# Reading a nanobody interface on an LprI-like protein

The target was a lysozyme inhibitor LprI-like N-terminal domain-containing protein from Roseobacteraceae, possibly just one domain of it. The site spanned several helices and a loop near the start of the chain.

Target sequence: MRLVCMFALLAATAPSWAAAQSFPCRSEATQMELTQCAYEDWQAADAELNRAWKIVKPKADRRGQGQGLLQAQRAWLQFRDATCDAERNQYEGGTIAPMIGFACLARVTRTRTQELWQYDY

Starting nanobody: QVQLQESGGGLVQAGGSLRLSCAASGNTFSFINMGWYRQAPGKEREFVAAINFFGTTKYADSVKGRFTISRDNAKNTVYLQMNSLKPEDTAVYYCASLNSGYWGQGTQVTVSS

The two are predicted to dock like this:
Amino acid sequence: MRLVCMFALLAATAPSWAAAQSFPCRSEATQMELTQCAYEDWQAADAELNRAWKIVKPKADRRGQGQGLLQAQRAWLQFRDATCDAERNQYEGGTIAPMIGFACLARVTRTRTQELWQYDY
Amino acid sequence: QVQLQESGGGLVQAGGSLRLSCAASGNTFSFINMGWYRQAPGKEREFVAAINFFGTTKYADSVKGRFTISRDNAKNTVYLQMNSLKPEDTAVYYCASLNSGYWGQGTQVTVSS
Repeated sequence: MRLVCMFALLAATAPSWAAAQSFPCRSEATQMELTQCAYEDWQAADAELNRAWKIVKPKADRRGQGQGLLQAQRAWLQFRDATCDAERNQYEGGTIAPMIGFACLARVTRTRTQELWQYDY
Repeated sequence: QVQLQESGGGLVQAGGSLRLSCAASGNTFSFINMGWYRQAPGKEREFVAAINFFGTTKYADSVKGRFTISRDNAKNTVYLQMNSLKPEDTAVYYCASLNSGYWGQGTQVTVSS
């Protein structure tokens, strides 16, 4: 099994999913609309992380610390998916579960982005 | 553990069609944003098509109108329908989980003139 790491592989260009949310998260929204809102929030958080990565990874590389940072980021991806799957599974079978998962992904991703900025030197 | 397995590759004459499949197993989030890439000998791996959780699709210009990506979330499977194949489409085709960074092993597509 080969691991795709969007942060470490030579560019295979992919379109960006990052866009302003198309549907506001309002009290009248259906569960499906709230789920899409949470998905788009996670996509925005992911775009923020990728922007930070593009700035800090080359700086870490120049310090000889790039491989360690890459290894940490790969471990973090596994953590992100596992921890948010556990959170989502508390609602397994319910229509809210996908929204909970995407909201968790967004939250965990924004936290990681703040940690990455500590490599901006 | 996340696994992506491609199938459906093979040899086809120019103008023909093939349908590739990519079955995903493992963590729920490994199957959210999915894509197909390809790599011809001596060339860099290039983007072909992508599909998000809600079915929104994107395509490389070179395949737009000929290839269709689709998904079956109940089967955790992504498909690439390839029509009007050209010799230039000859490559190893890879399925990828864009959000989790996993690749499949690849399936060979060969288009003869």

Residues are numbered sequentially along each chain, without an antibody numbering scheme. Every structure and binding verdict here came from computation, not experiment. A script chose the swaps, always in the nanobody, and each candidate was built from and compared with the running best.

## CDR1, CDR2 and the target's helices

The first candidate swapped F to G at position 54 in CDR2, where the ring had rested against the target's T35, Q36 and Y39. It scored far below the starting design, and no reliable pose emerged. Glycine has no side chain, so it probably left that helical surface uncovered.

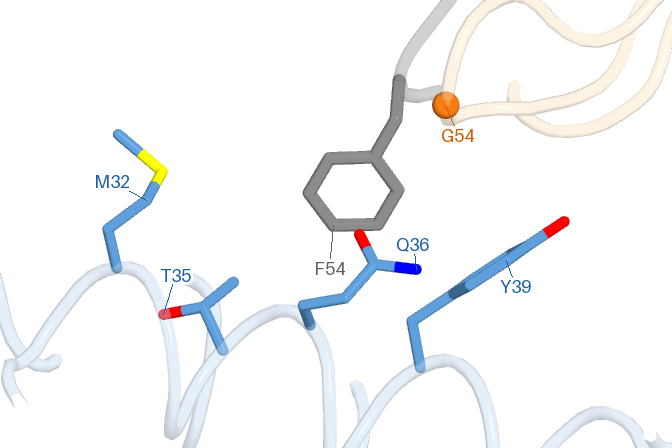
F to G at position 54 near target T35, Q36 and Y39, with the old side chain gray, the new one orange and target residues blue. Only one of the repeated predictions is pictured each time, with dashes for its possible hydrogen bonds; the text goes by what most predictions agree on, which may be fewer bonds.

Next came N to Y at position 27 in CDR1, which had only grazed the target's D81, A82 and D85. The candidate underperformed in silico. Tyrosine lay against those same residues, but the binder's F29 and N33 lost some packing, so the bulkier ring may have disturbed the loop.

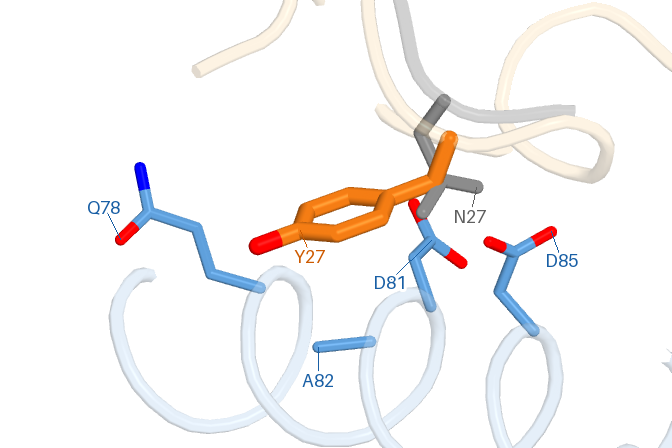
N to Y at position 27, beside target D81, A82 and D85.

The swap of N to D at position 33 altered a CDR1 residue that touched target W17 and Y39 and hydrogen-bonded to Y39 and Q43. The modelled interface improved, making this the running best. Aspartate kept those contacts and added a hydrogen bond to W17. Its carboxylate likely suited a spot ringed by hydrogen-bond donors.

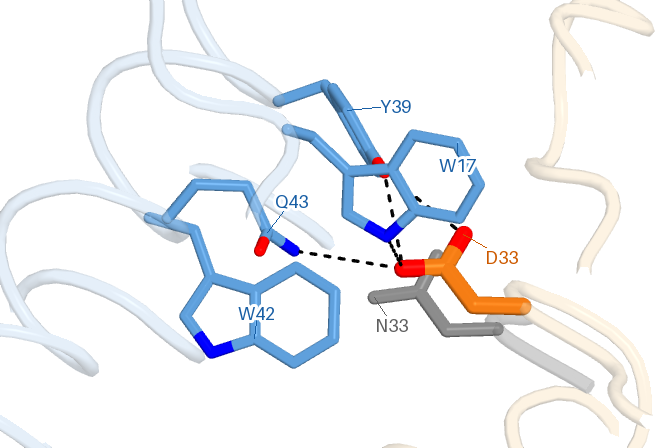
N to D at position 33, among target W17, Y39 and Q43.

One candidate paired F to A at position 29 with G to W at position 101 in CDR3. The phenylalanine had covered target residues including D81, D85 and L105, while the glycine had no lasting contact. The pair outperformed the running best in silico and was carried forward. A29 stayed against D81 and L105, its backbone bonding to D85, and W101 reached target M6, F7, W53, L70, Q73 and L77. Burying that largely hydrophobic patch plausibly helped, though neither swap was tested alone.

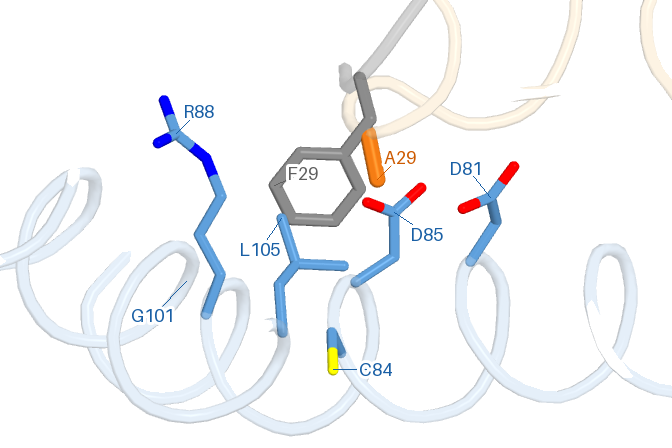
F to A at position 29, near target D81, D85, R88 and L105.

## Around the target's W17

In CDR2, T to I at position 56 replaced a residue lying against target W17. The swap was predicted to be tolerated, with no clear gain, and was not kept. Isoleucine touched W17 too, suggesting that either branched side chain could serve.

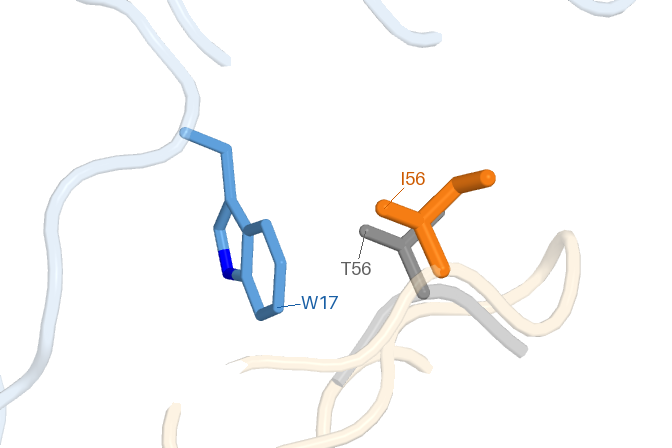
T to I at position 56, beside target W17.

N to L at position 52 came with F to S at position 54, changing residues that had touched target W17 and the T35, Q36 and Y39 patch, respectively. This candidate was expected to be a much weaker binder and had no dependable pose. Losing the ring could explain that, leaving leucine's effect unknown.

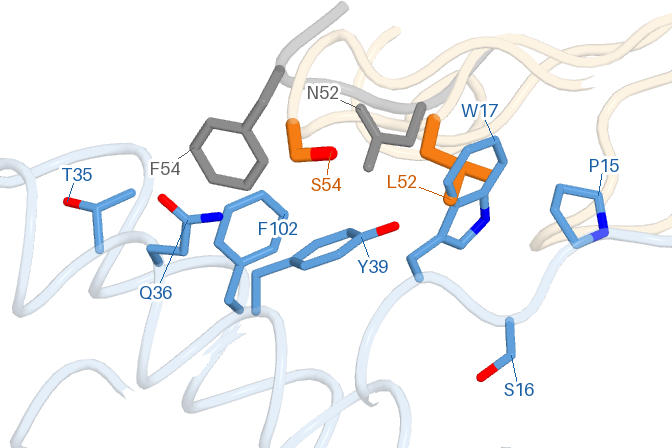
N to L at position 52 and F to S at position 54, overlaid on the earlier pose near target W17, Q36 and Y39.

Another candidate combined N to D at position 52, next to target W17, with L to R at position 98, which had brushed target L10. It scored below the running best. The pose shifted, D52 only grazed Y39, R98 found no steady partner, and the binder's D33 lost its bond to W17. Charges without partners may have been costly.

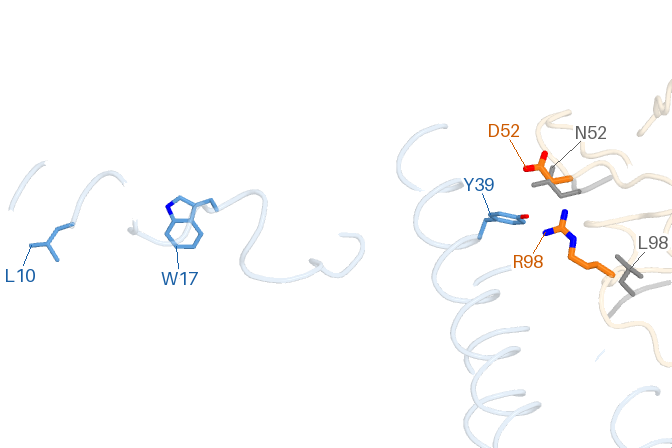
N to D at position 52 and L to R at position 98, with target L10, W17 and Y39.

## CDR3 and the surface around the target's Y39 and W42

CDR3 received S to Y at position 97 and N to S at position 99. The serine had no steady contact, while the asparagine touched target W42 and bonded to R80 through its backbone. The candidate scored about level and was set aside. Y97 found no partner, and S99 added a hydrogen bond to target D46. CDR1 traded contacts as the pose moved, perhaps cancelling any gain.

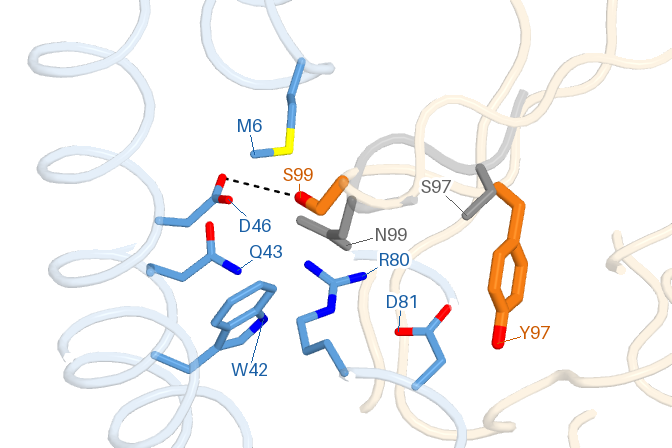
S to Y at position 97 and N to S at position 99, near target W42, D46 and R80.

F to H at position 54, on the target's T35, Q36 and Y39, was tried with L to N at position 98, which skimmed target L10. The modelled interface deteriorated sharply. In a shifted pose, N98 reached W42, and H54 bonded to Q36 but left T35 and Y39. A polar ring may have covered this patch poorly.

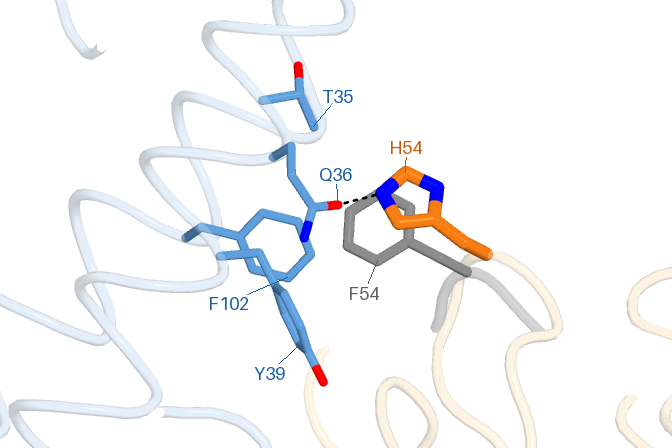
F to H at position 54, facing target T35, Q36 and Y39.

The same phenylalanine changed in a candidate joining F to N at position 54 with Y to R at position 102, a light contact of target M6. Together they were predicted to be very damaging. R102 only skimmed Q78. N54 bonded to Q36 and touched Y39, but the binder's D33 lost its bonds to W17 and Q43. Again, a hydrogen bond seemed a poor substitute for the phenyl ring.

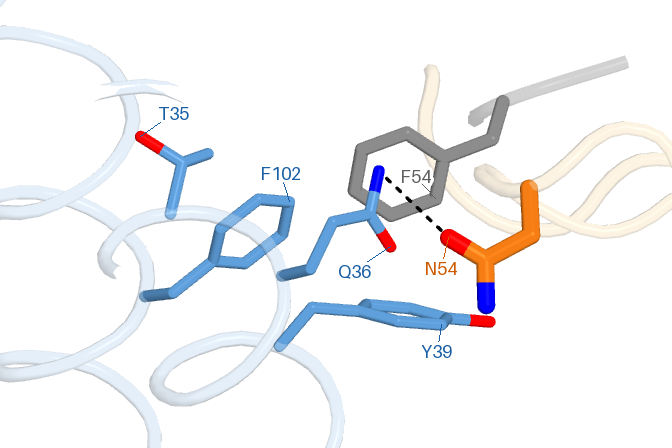
F to N at position 54, with target T35, Q36 and Y39.

N to H at position 99, beside target W42 and R80, accompanied W to R at position 101, in the patch around target W53 and L77. The pair was predicted to be roughly neutral and was not retained. H99 added a bond to Q43, while R101 lay along M6, F7, L10 and L77. Arginine's long chain may have partly replaced the ring, or histidine may have offset a loss.

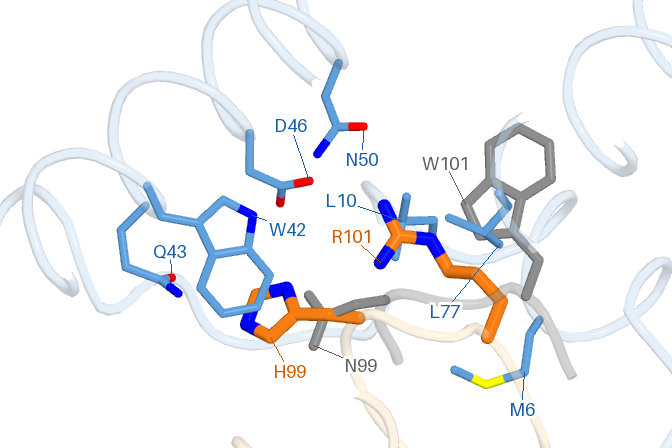
N to H at position 99 and W to R at position 101, near target L10, W42, Q43 and L77.

## CDR2 and CDR3 along the site

The swap of I to L at position 51 concerned a residue only marginally in contact with target W17. It scored on a par with the running best, which stayed in place. Leucine was equally peripheral, probably explaining the indifference.

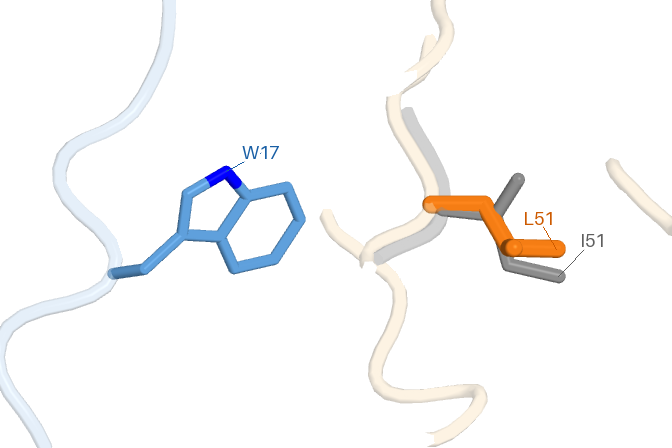
I to L at position 51, near target W17.

T to I at position 56, against target W17, returned alongside W to K at position 101, in the target's W53 and L77 patch. The candidate underperformed badly in silico and yielded no trustworthy pose. Since I56 alone had been tolerated, lysine was the likelier cause. Charge alone seemed an incomplete explanation given the arginine candidate, so lysine's lack of a flat surface may have mattered.

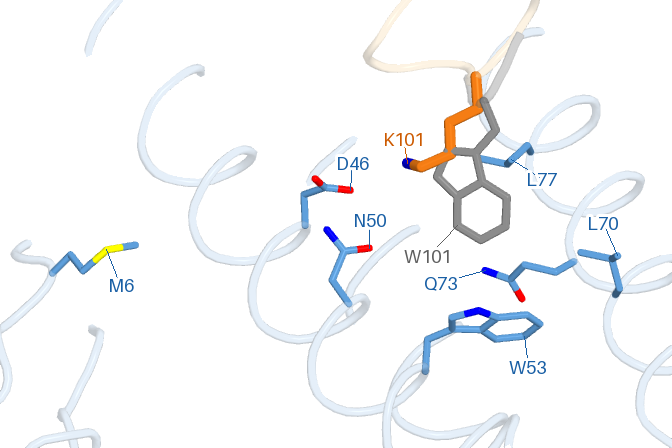
W to K at position 101, with target W53, L70, Q73 and L77.

F to Y at position 54, on target T35, Q36 and Y39, was combined with S to L at position 100, which had hydrogen-bonded to target R80 and D81. The result was expected to be a far weaker binder, with no convincing pose. Leucine could not supply serine's side-chain bonds, and tyrosine's hydroxyl may not have fitted. Either could have been responsible.

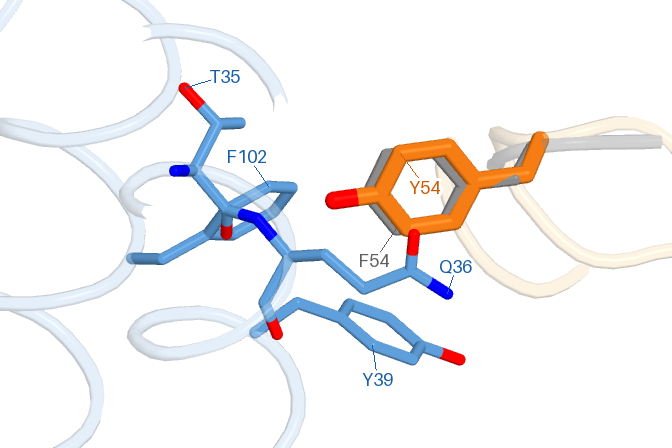
F to Y at position 54, overlaid on the earlier pose by target T35, Q36 and Y39.

## From the target's D85 to its W17 loop

T to I at position 28, whose backbone bonded to target D85, was paired with N to H at position 99, beside target W42 and R80. This candidate scored above the running best and replaced it. I28 kept the backbone bond and leaned against R88. H99 kept asparagine's contacts and added hydrogen bonds to Q43 and D46. Extra packing and polar bonds plausibly both helped, though their shares could not be separated.

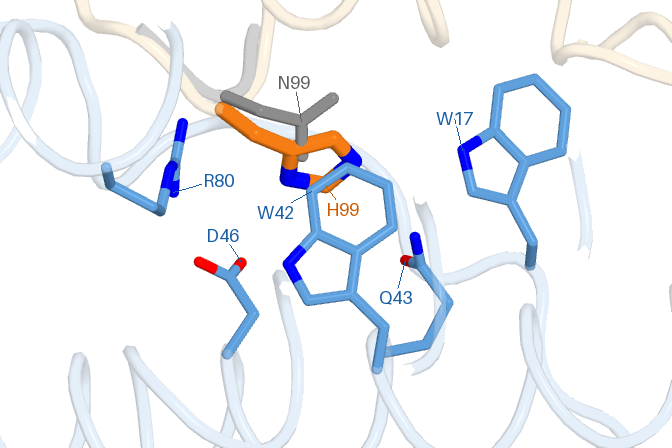
N to H at position 99, among target W42, Q43, D46 and R80.

K to I at position 58 arrived with S to T at position 100. Lysine had lain along target P15 and W17 and bonded to the S16 backbone, while serine bonded to R80 and D81. The modelled interface deteriorated markedly. I58 retained only W17, and T100 made just glancing contacts. Both swaps cost hydrogen bonds, a likely reason for the drop.

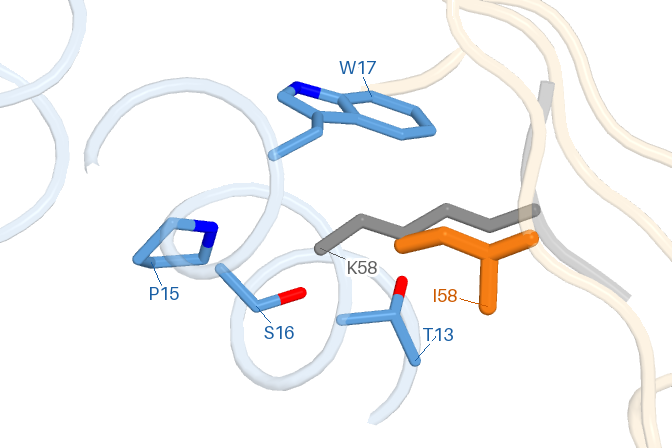
K to I at position 58, beside target P15, S16 and W17.

D to E at position 33, bonded to target W17, Y39 and Q43, was joined by N to A at position 52, against W17. The candidate scored far below the running best. E33 kept the hydrogen bonds and A52 still touched W17, but the binder's N27 and A29 lost their bonds to D85. Glutamate's extra length may have displaced CDR1, although alanine's role remained unresolved.

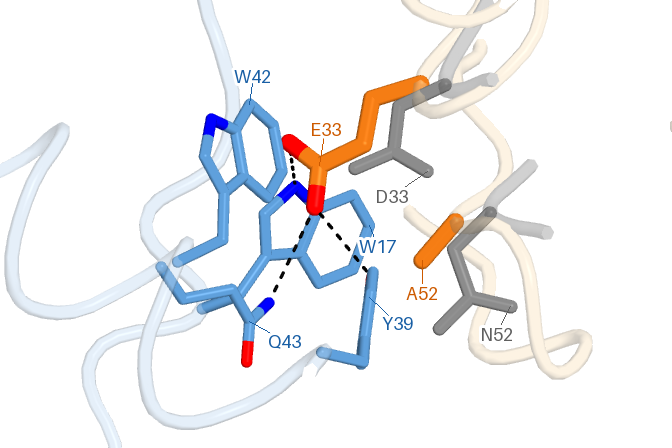
D to E at position 33 and N to A at position 52, near target W17, Y39 and Q43.

F to V at position 53 and W to Y at position 101 changed rings that had contacted the target's P98 and F102, and its A11, W53, Q73 and L77, respectively. The combination was predicted to be highly damaging. The pose shifted, V53 moved to Y39, and Y101 left W53 and Q73 while gaining bonds to V4 and D46. The smaller side chains may have filled their sites less well.

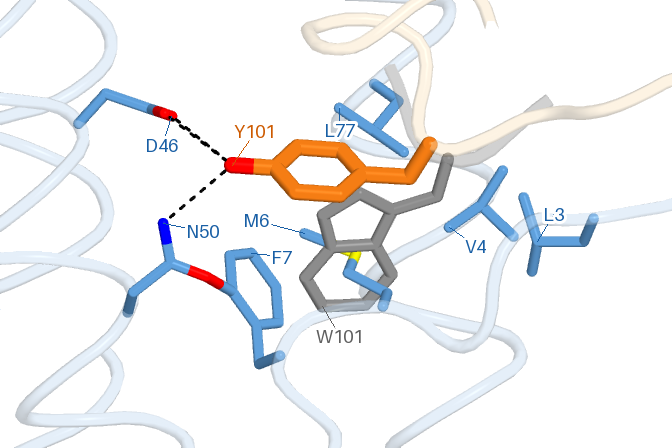
W to Y at position 101, with target V4, M6, F7, D46 and L77.

S to H at position 30, bonded to target D81, came with D to N at position 33, bonded to W17, Y39 and Q43. The candidate underperformed heavily in silico. H30 still bonded to D81, but N33 held only Y39, and CDR1 lost its bonds to D85. This fitted the earlier preference for aspartate, though histidine's bulk may have contributed.

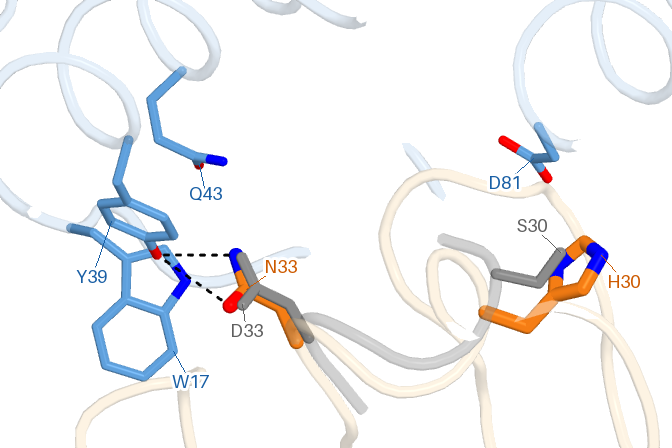
S to H at position 30 and D to N at position 33, near target W17, Y39, Q43 and D81.

## What this target wants

The overall best carried I28, A29, D33, H99 and W101. It had a confidently modelled interface and was expected to be a much stronger binder than the starting nanobody.

Final nanobody: QVQLQESGGGLVQAGGSLRLSCAASGNIASFIDMGWYRQAPGKEREFVAAINFFGTTKYADSVKGRFTISRDNAKNTVYLQMNSLKPEDTAVYYCASLHSWYWGQGTQVTVSS

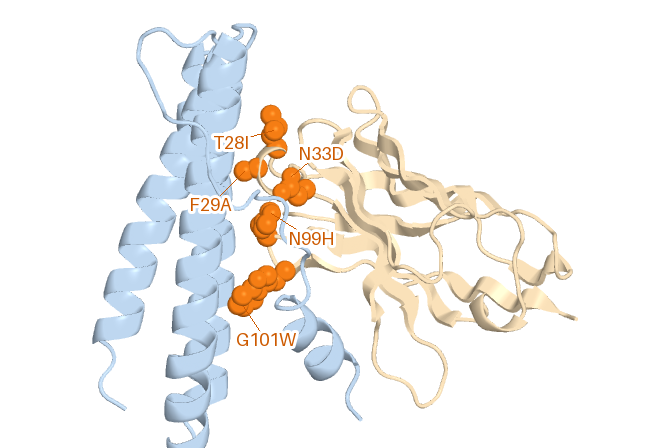
The final complex, with the target pale blue, the binder pale orange and side chains that differ from the start as orange spheres.

The predictions favored phenylalanine at binder position 54, covering the target's T35, Q36 and Y39, and aspartate at 33, accepting hydrogen bonds from its W17, Y39 and Q43. Both had support from single swaps.

Combined swaps favored tryptophan at 101 for the target's W53 and L77 patch, histidine at 99 for its Q43 and D46, and isoleucine at 28 and alanine at 29 beside its D85. They also supported keeping the binder's F53 against target F102, N52 and K58 along the W17 loop, and a small serine at 100 bonded to R80 and D81. Positions 51 and 56 accepted conservative changes.

The predictions argued against replacing F54, putting tyrosine at 27 or lysine at 101, and trading away hydrogen bonds at 33, 58 or 100. New contacts tended not to pay when CDR1 lost its hold on the target's W17 or D85.